Fitting a minibinder to the loops of 6-carboxy-5,6,7,8-tetrahydropterin synthase

This site on 6-carboxy-5,6,7,8-tetrahydropterin synthase from Limihaloglobus sulfuriphilus is built from loops that mix oily side chains, acidic groups and exposed backbone. A binder must cover the oily parts without stranding polar groups away from water. The structures and binding effects described here are a computer model's estimates, and none has been measured.

Target sequence: MYEVLIEYVFQASHAVCMPAGGLMEDMHSHEWRLKAAFGADKLDENGFAIEFSQAQSLIRDTLSPLEGKVLNNIPVFEGEIPTTEILSRYIYRNLKKRLQSDLKINYIELTEAPGCTVIYKE

Starting binder, 69 residues: FSFDRDFFRRLAEATGFNPRIYSAARYAVNNGMTKEQAEARVLSFLERELSDDPNYDAYRAGIREVFAQ

Predicted complex (target, then binder):
Amino acid sequence: MYEVLIEYVFQASHAVCMPAGGLMEDMHSHEWRLKAAFGADKLDENGFAIEFSQAQSLIRDTLSPLEGKVLNNIPVFEGEIPTTEILSRYIYRNLKKRLQSDLKINYIELTEAPGCTVIYKE
Amino acid sequence: FSFDRDFFRRLAEATGFNPRIYSAARYAVNNGMTKEQAEARVLSFLERELSDDPNYDAYRAGIREVFAQ
Repeated sequence: MYEVLIEYVFQASHAVCMPAGGLMEDMHSHEWRLKAAFGADKLDENGFAIEFSQAQSLIRDTLSPLEGKVLNNIPVFEGEIPTTEILSRYIYRNLKKRLQSDLKINYIELTEAPGCTVIYKE
Repeated sequence: FSFDRDFFRRLAEATGFNPRIYSAARYAVNNGMTKEQAEARVLSFLERELSDDPNYDAYRAGIREVFAQ
């Protein structure tokens, strides 16, 4: 079993809804750091579990609807609070949908700010 | 009619501070919907996503009341 770790950075803004206060907080921009753990049971004929540029391309394609966006304003988060937890689940599930049948995603780590990381796995 | 802080405060209060309803309303307003479009969008969200919520009827009434102001 092999595990390939790919780190990827993207920009997006969000605001967290404060239900007890009744108002959404001010919009905050972040440099988000994603780490994705791809799993493979075997290597291909070239000795790769997943080629790094292929993994980066899958991540880029998954993140392209989010890149540079205000997450509260895009359709996928209508009626969702785009917390780091909700965002991590979205990213994980969309990476999983894009994977070839012989590859899997074991988990992701999503960092909102230094020292503030959510790990999502299913 | 204005989508100001008072509108969002009244909406939150009328819907039990439900964060998903607040998010749906913020989405509609931030995407430039009119009063009528935003009300319809938030009510559609409610029916689609919260139709089995025990507070559904109260939420629906609260949304309509706030938009009527």

Each mutant is made from, and compared with, the best design so far, called the template. Substitutions are always in the binder, and the residues they contact belong to the target.

1. Q: Tyr22 in helix 2 lies against the target's Cys17 and Gly22 to Met24, while Arg41 and Arg48 in helix 3 form salt bridges with Glu78. What do Y22W, R41Q and R48P do? A: The mutant falls far behind in the prediction, with no reliable pose. Lost charge pairing, a larger ring and a helix-breaking proline could each contribute.

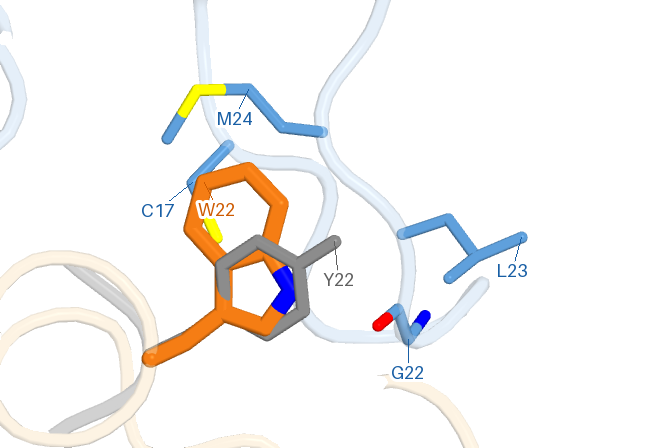
Y22W overlaid on the template's pose near target Cys17 and Gly22 to Met24, with the old side chain gray, the new one orange and target residues blue. Each close-up shows one of several predicted models, with close polar atoms joined by dashes; the text counts only contacts that most of the models share.

2. Q: Arg9 grazes the target's Leu23, Ser23 hydrogen-bonds to the backbone of Gly79 and Glu80, and Asn30 bonds to Asn73. How do R9K, S23A and N30L fare? A: The modelled interface improves, and this becomes the template. Lys9 brushes Gly21 and Gly22, Ala23 rests on Gly79 and Glu80, and Leu30 meets Met24. Nonpolar packing may repay the lost hydrogen bonds, though no substitution is isolated.

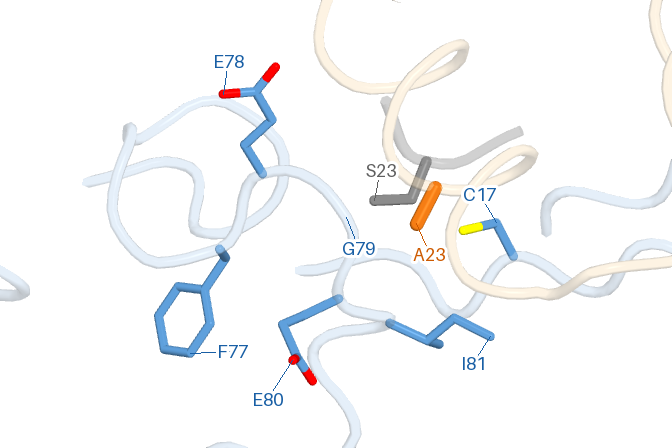
S23A beside target Phe77 to Ile81.

3. Q: Lys9 and Arg20 touch the target lightly, while Tyr22 packs and hydrogen-bonds along its Cys17 to Leu23 loop. What follows from K9R, R20P and Y22Q? A: Predicted binding is much weaker, and the model cannot place the binder with confidence. Proline may disturb helix 2, and glutamine may cover the loop poorly.

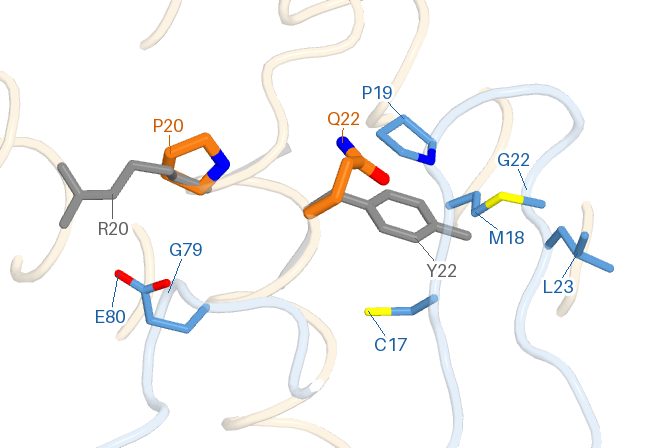
Y22Q and R20P overlaid on the template's pose near target Met18, Pro19, Gly79 and Glu80.

4. Q: Phe17, in a binder loop, covers the target's Pro19 and Ala20, and Asn31 bonds to the Asn73 backbone. What about F17Y with N31Q? A: The mutant underperforms in silico. Gln31 bonds to Asn73, but Tyr17 only skims Pro19 and Gly22. The binder shifts and its Tyr22 leaves Met18, so lost packing may be the cost.

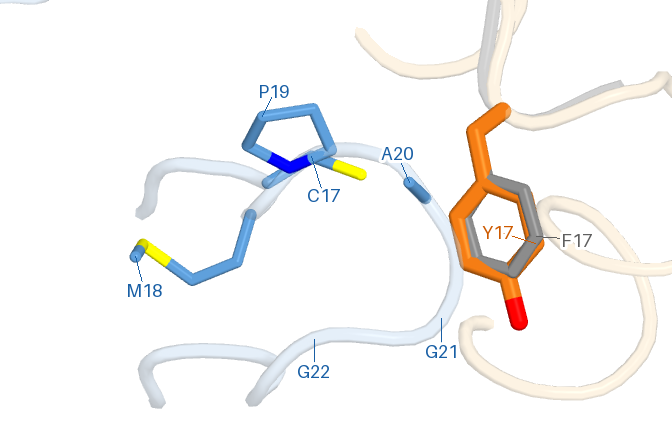
F17Y near target Cys17 to Gly22, with the old binder overlaid on the new pose.

5. Q: Arg26 contacts the target's Cys17, Met24 and Gly22 backbone, Arg41 pairs with Glu78, and Phe45 lies over Glu78 and Gly79. How do R26E, R41D and F45L compare? A: This is a far poorer predicted binder, lacking a dependable pose. Reversing positive charges beside an acidic target plausibly causes repulsion, and leucine offers less surface than phenylalanine.

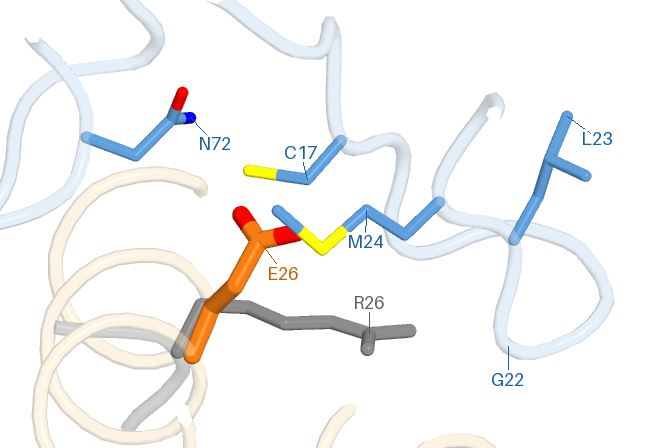
R26E overlaid on the template's pose near target Cys17, Gly22 and Met24.

6. Q: The binder's Pro19 grazes the target's Pro19 and Ile81, and Phe45 covers Glu78 and Gly79. What happens with P19W and F45Q? A: The modelled interface deteriorates sharply, leaving the placement uncertain. Tryptophan may be too bulky for the start of helix 2, or glutamine a poor replacement for a flat ring.

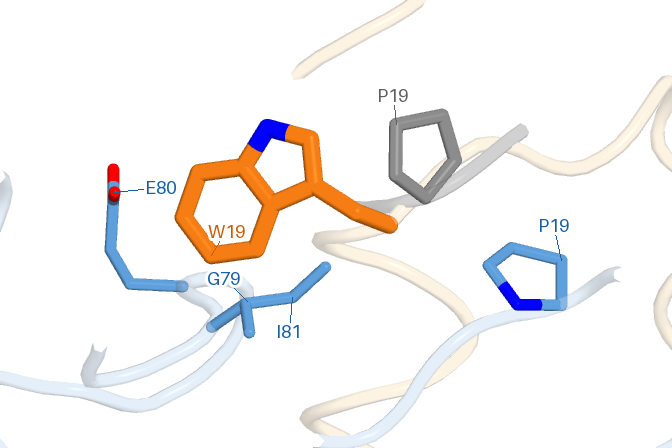
P19W overlaid on the template's pose near target Pro19 and Ile81.

7. Q: Phe17 sits on the target's Pro19 and Ala20, and Arg26 reaches Cys17, Gly22 and Met24. What do F17Y and R26M bring? A: The prediction is about level, so the template stays. Tyr17 keeps Pro19, Met26 turns to Asn72, and the binder's Ala23 gains Ile81, while its Tyr22 loses Met18 and Gly22. Gains and losses seem to cancel, suggesting that position 26 needs no positive charge.

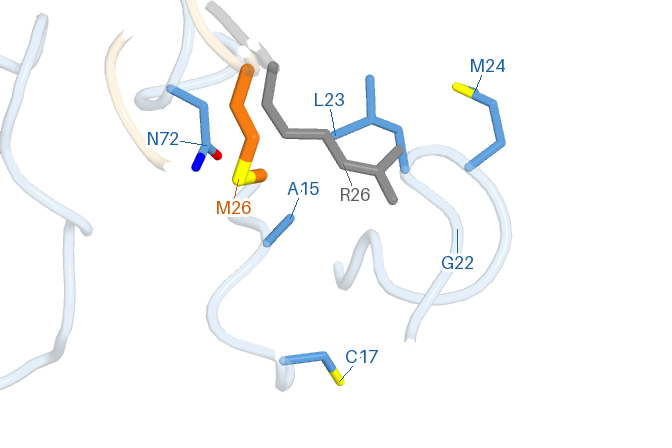
R26M among target Cys17, Gly22, Met24 and Asn72.

8. Q: Phe17 and Tyr22 hold the target's Cys17 to Leu23 loop, and Tyr27 lies across Asn73, Ile74, Pro75 and Glu78. What is the effect of F17Y, Y22L and Y27F? A: The mutant roughly ties in silico and is not kept. The pose shifts, Tyr17 loses steady contact, Leu22 packs against Met18, and Phe27 retains the tyrosine's partners. The hydroxyl at 27 and the ring at 22 both appear dispensable.

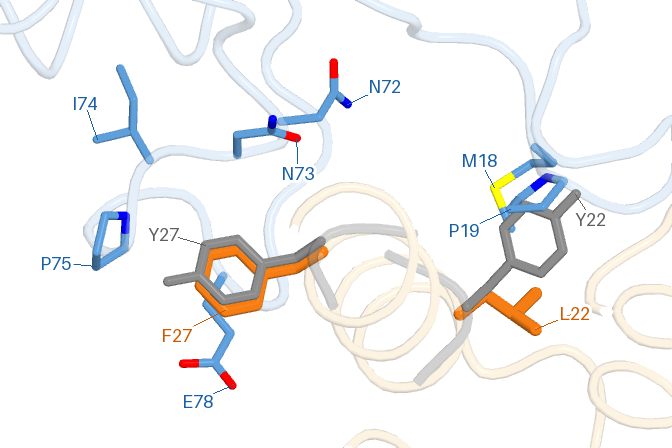
Y27F and Y22L with target Met18, Asn73 to Pro75 and Glu78.

9. Q: Tyr22 and Arg26, a helical turn apart, both pack against the target's Cys17 and bond to its Gly22 backbone, among other contacts. Where do Y22S and R26A lead? A: The mutant is predicted to bind more tightly and becomes the template. Ser22 meets Met18 and Pro19, Ala26 meets Met18 and Leu23, and the binder's Arg5 now engages Gly22 and Glu25. Together, the smaller side chains probably let this loop settle closer to the helix.

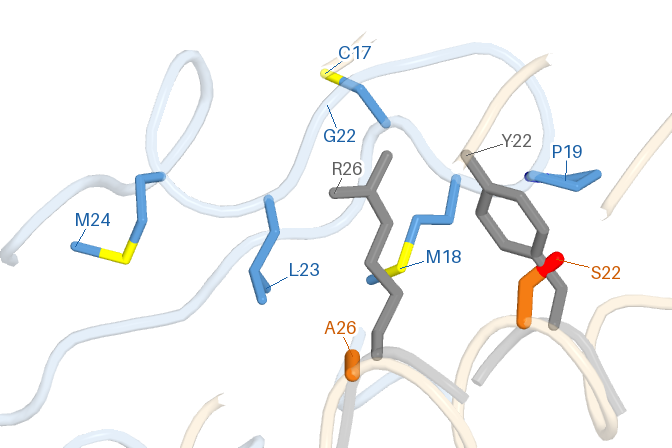
Y22S and R26A facing target Met18, Pro19 and Leu23.

10. Q: Phe17 now touches just the target's Pro19, and Asn31 bonds to the Asn73 backbone. What comes of F17I and N31Q? A: This pair comes out ahead in the prediction and is carried forward. Ile17 still packs against Pro19, and Gln31 bonds to Asn73. Such similar contacts do not explain the gain. N31Q also appears in the weaker mutant 4, so its partner substitution or the template may matter.

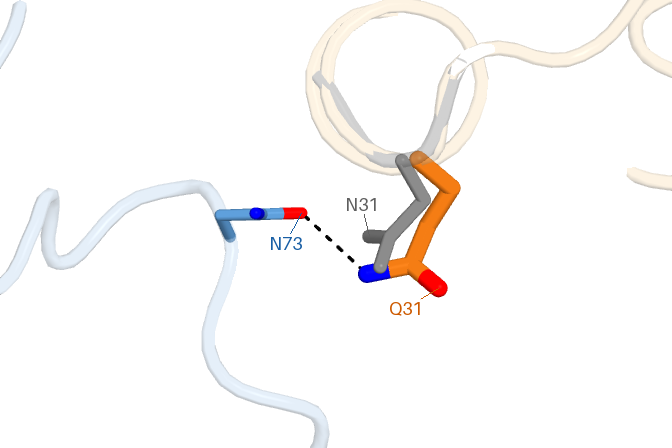
N31Q beside target Asn73.

11. Q: Phe8 in helix 1 covers the target's Met18 and Leu23, Arg20 touches Gly79, and Ala23 fits against Gly79 to Ile81. How do F8D, R20Q and A23M perform? A: They underperform badly in silico, and no convincing complex emerges. Aspartate would put charge on an oily patch, while methionine may overfill the space at 23.

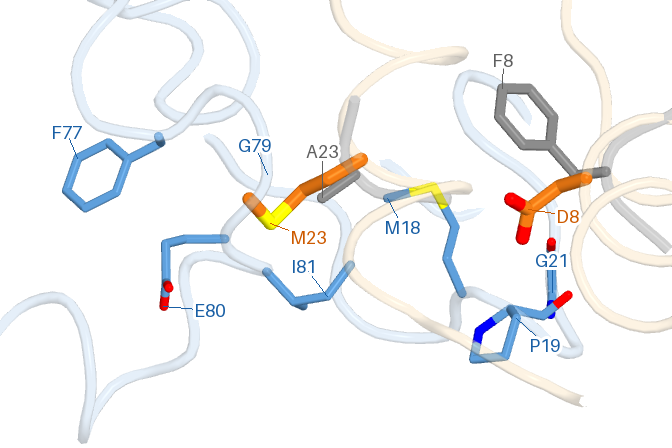
A23M and F8D overlaid on the template's pose near target Met18 and Gly79 to Ile81.

12. Q: The binder's Pro19 rests on the target's Ile81, and Ser44 has no lasting contact. What do P19E and S44D change? A: The mutant is predicted to bind more weakly. Glu19 keeps Ile81 and Asp44 stays clear, but the backbone of the binder's Arg5 loses its bond to Glu25. Extra negative charge may be unwelcome near these acidic loops.

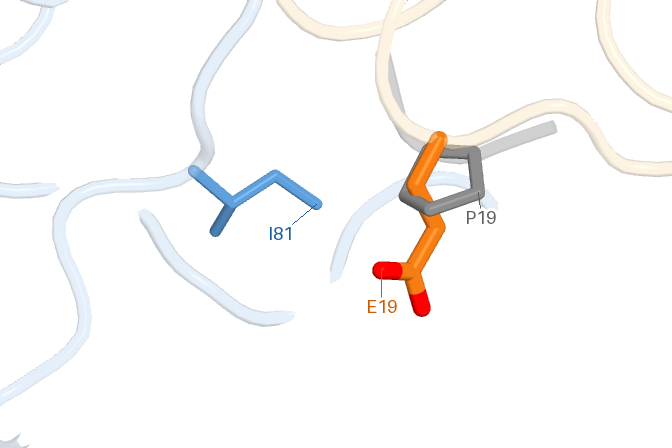
P19E beside target Ile81.

13. Q: Ala26 nestles against the target's Met18 and Leu23, and Arg48 pairs with Glu78. What results from A26Y and R48M? A: The mutant trails far behind in the prediction. Tyr26 reaches Ala15, Met24, Met27 and Asn72, Met48 makes no steady contact, and the binder moves, taking its Arg5 off Gly22, Glu25 and Asp26. The ring probably displaces the binder, with the lost salt bridge a possible further cost.

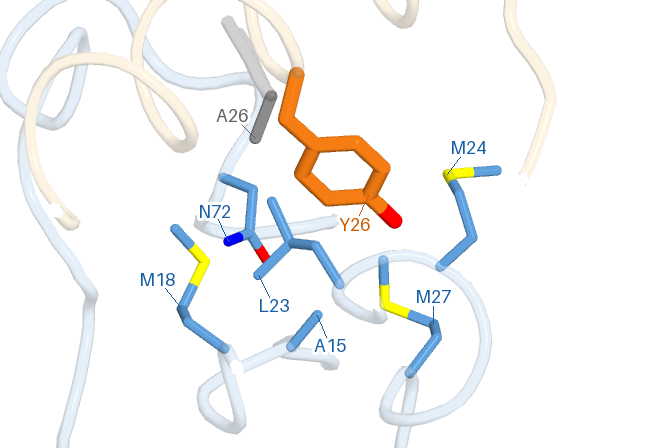
A26Y among target Ala15, Met18, Leu23, Met24, Met27 and Asn72.

14. Q: Arg5 contacts the target's Gly22 and Glu25 and forms a salt bridge with Asp26, while Leu30 touches Leu23, Asn72 and Asn73. How do R5E and L30M fare? A: The modelled interface deteriorates greatly. Glu5 disengages, Met30 trades Leu23 for Met24, and packing is lost at the target's Pro19, Ile74 and Ile81. Repulsion between Glu5 and the acidic loop is a likely, but not isolated, cause.

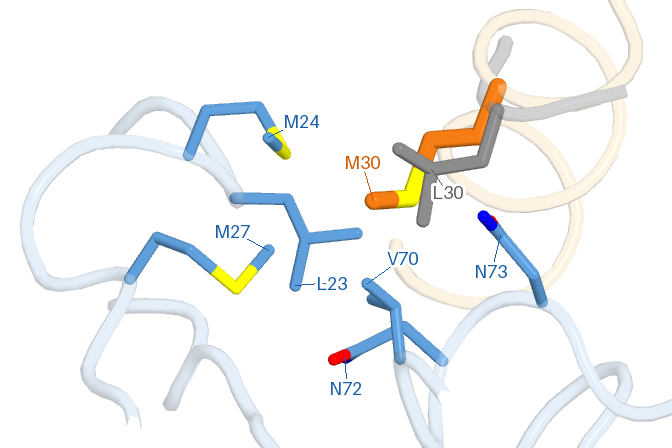
L30M near target Leu23, Met24, Asn72 and Asn73.

15. Q: Ala12 touches the target's Pro19, Ala26 faces Met18 and Leu23, and Arg41 pairs with Glu78. What about A12T, A26E and R41Y? A: Predicted binding drops steeply, with no trustworthy pose. Glutamate would bring charge into a snug nonpolar spot, tyrosine cannot form the salt bridge, and threonine may crowd Pro19.

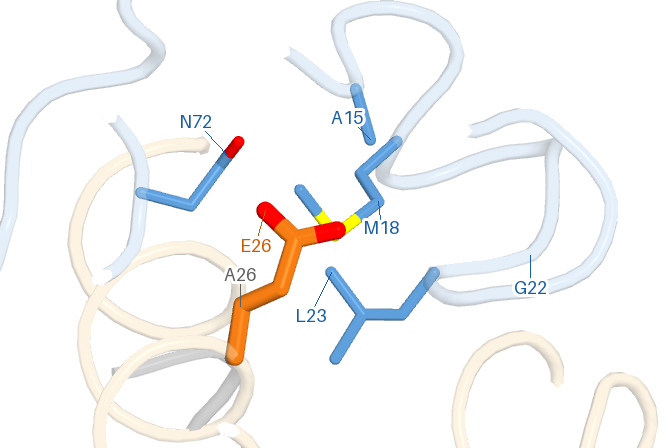
A26E overlaid on the template's pose near target Met18 and Leu23.

16. Q: Tyr27 spans the target's Asn73 to Pro75 and Glu78, and Phe45 covers Glu78 and Gly79. What follows Y27H and F45T? A: The result is a much poorer predicted binder whose position is unresolved. Smaller, more polar side chains presumably cover this loop less well.

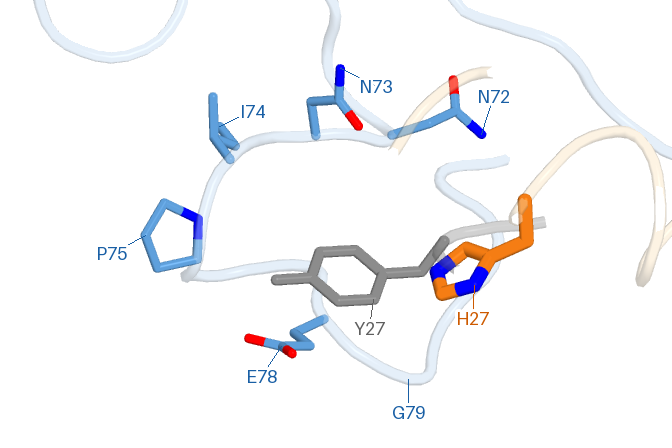
Y27H near target Asn73 to Pro75 and Glu78.

17. Q: Arg5 pairs with the target's Asp26, Arg20 leans on Gly79, and Arg48 pairs with Glu78. How do R5M, R20V and R48F compare? A: The mutant comes out far behind in the prediction and finds no assured fit. Removing positive charge opposite both acidic loops is a plausible reason.

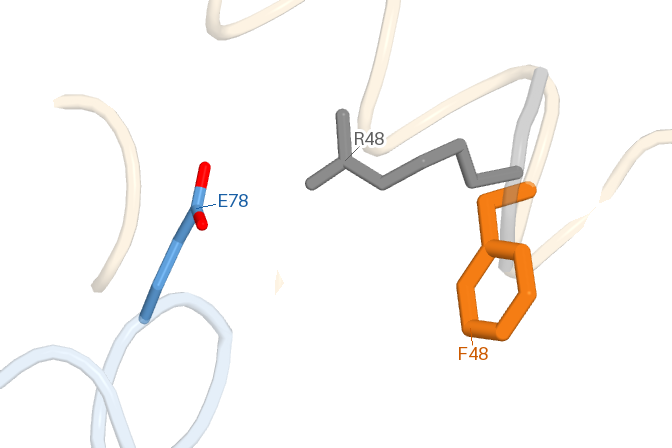
R48F overlaid on the template's pose near target Glu78.

18. Q: Ser22 lightly touches the target's Met18 and Pro19, and Ala26 packs against Met18 and Leu23. What do S22Y and A26F do? A: In silico they underperform by a wide margin, without a credible pose. Earlier templates accommodate Tyr22, so the trouble may be Phe26 or the combined bulk.

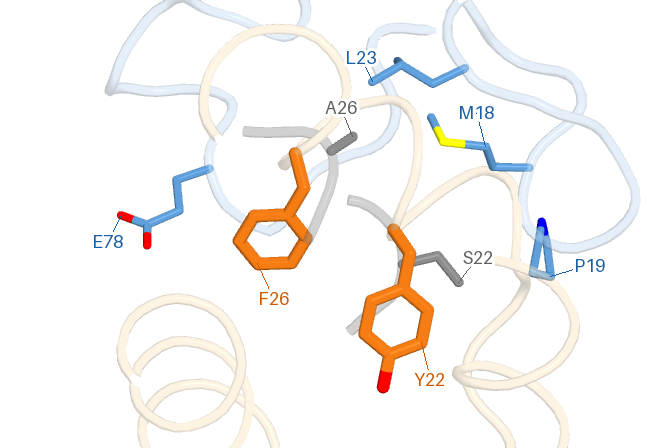
A26F and S22Y overlaid on the template's pose near target Met18, Pro19 and Leu23.

19. Q: Tyr27 and Phe45 lie along the target's Asn73 to Gly79 stretch. What is the effect of Y27I and F45M? A: The mutant is predicted to bind far more weakly, and its placement is doubtful. Both replacements are hydrophobic, which suggests that ring shape matters at one or both positions.

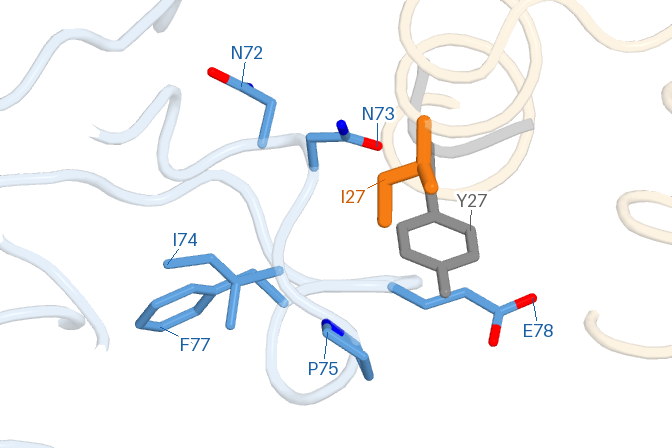
Y27I overlaid on the template's pose near target Asn73 to Pro75 and Glu78.

The best design is mutant 10, carrying R9K, F17I, Y22S, S23A, R26A, N30L and N31Q. It is a far better predicted binder than the start, with a confidently modelled interface.

Final sequence: FSFDRDFFKRLAEATGINPRISAAAAYAVLQGMTKEQAEARVLSFLERELSDDPNYDAYRAGIREVFAQ

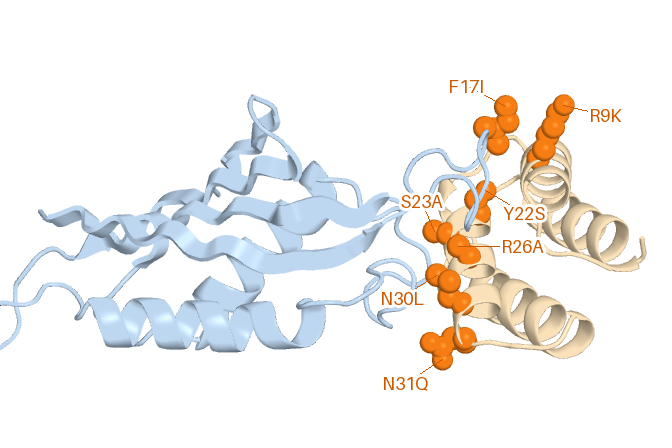
The whole final complex, with the target pale blue, the binder pale orange and side chains that differ from the start as orange spheres.

What does this target want? The predictions favor small side chains at binder positions 22, 23 and 26, where helix 2 approaches the target's Met18, Leu23 and Gly79 to Ile81. Around them they favor nonpolar packing: binder Phe8 on target Met18 and Leu23, Ala12 and Ile17 on target Pro19, and Val29 and Leu30 on target Leu23. Aromatic rings at binder positions 27 and 45 cover the target's Asn73 to Gly79 stretch, and Gln31 bonds to target Asn73. Positive charge completes the modelled interface, with binder Arg5 facing target Asp26, and Arg41 and Arg48 facing target Glu78.

The predictions disfavor added acidic residues, loss of those arginines, rings at 26, prolines introduced within helices, and giving up the rings at 27 and 45 together. Every mutant combines substitutions, so each preference for a single position remains an inference.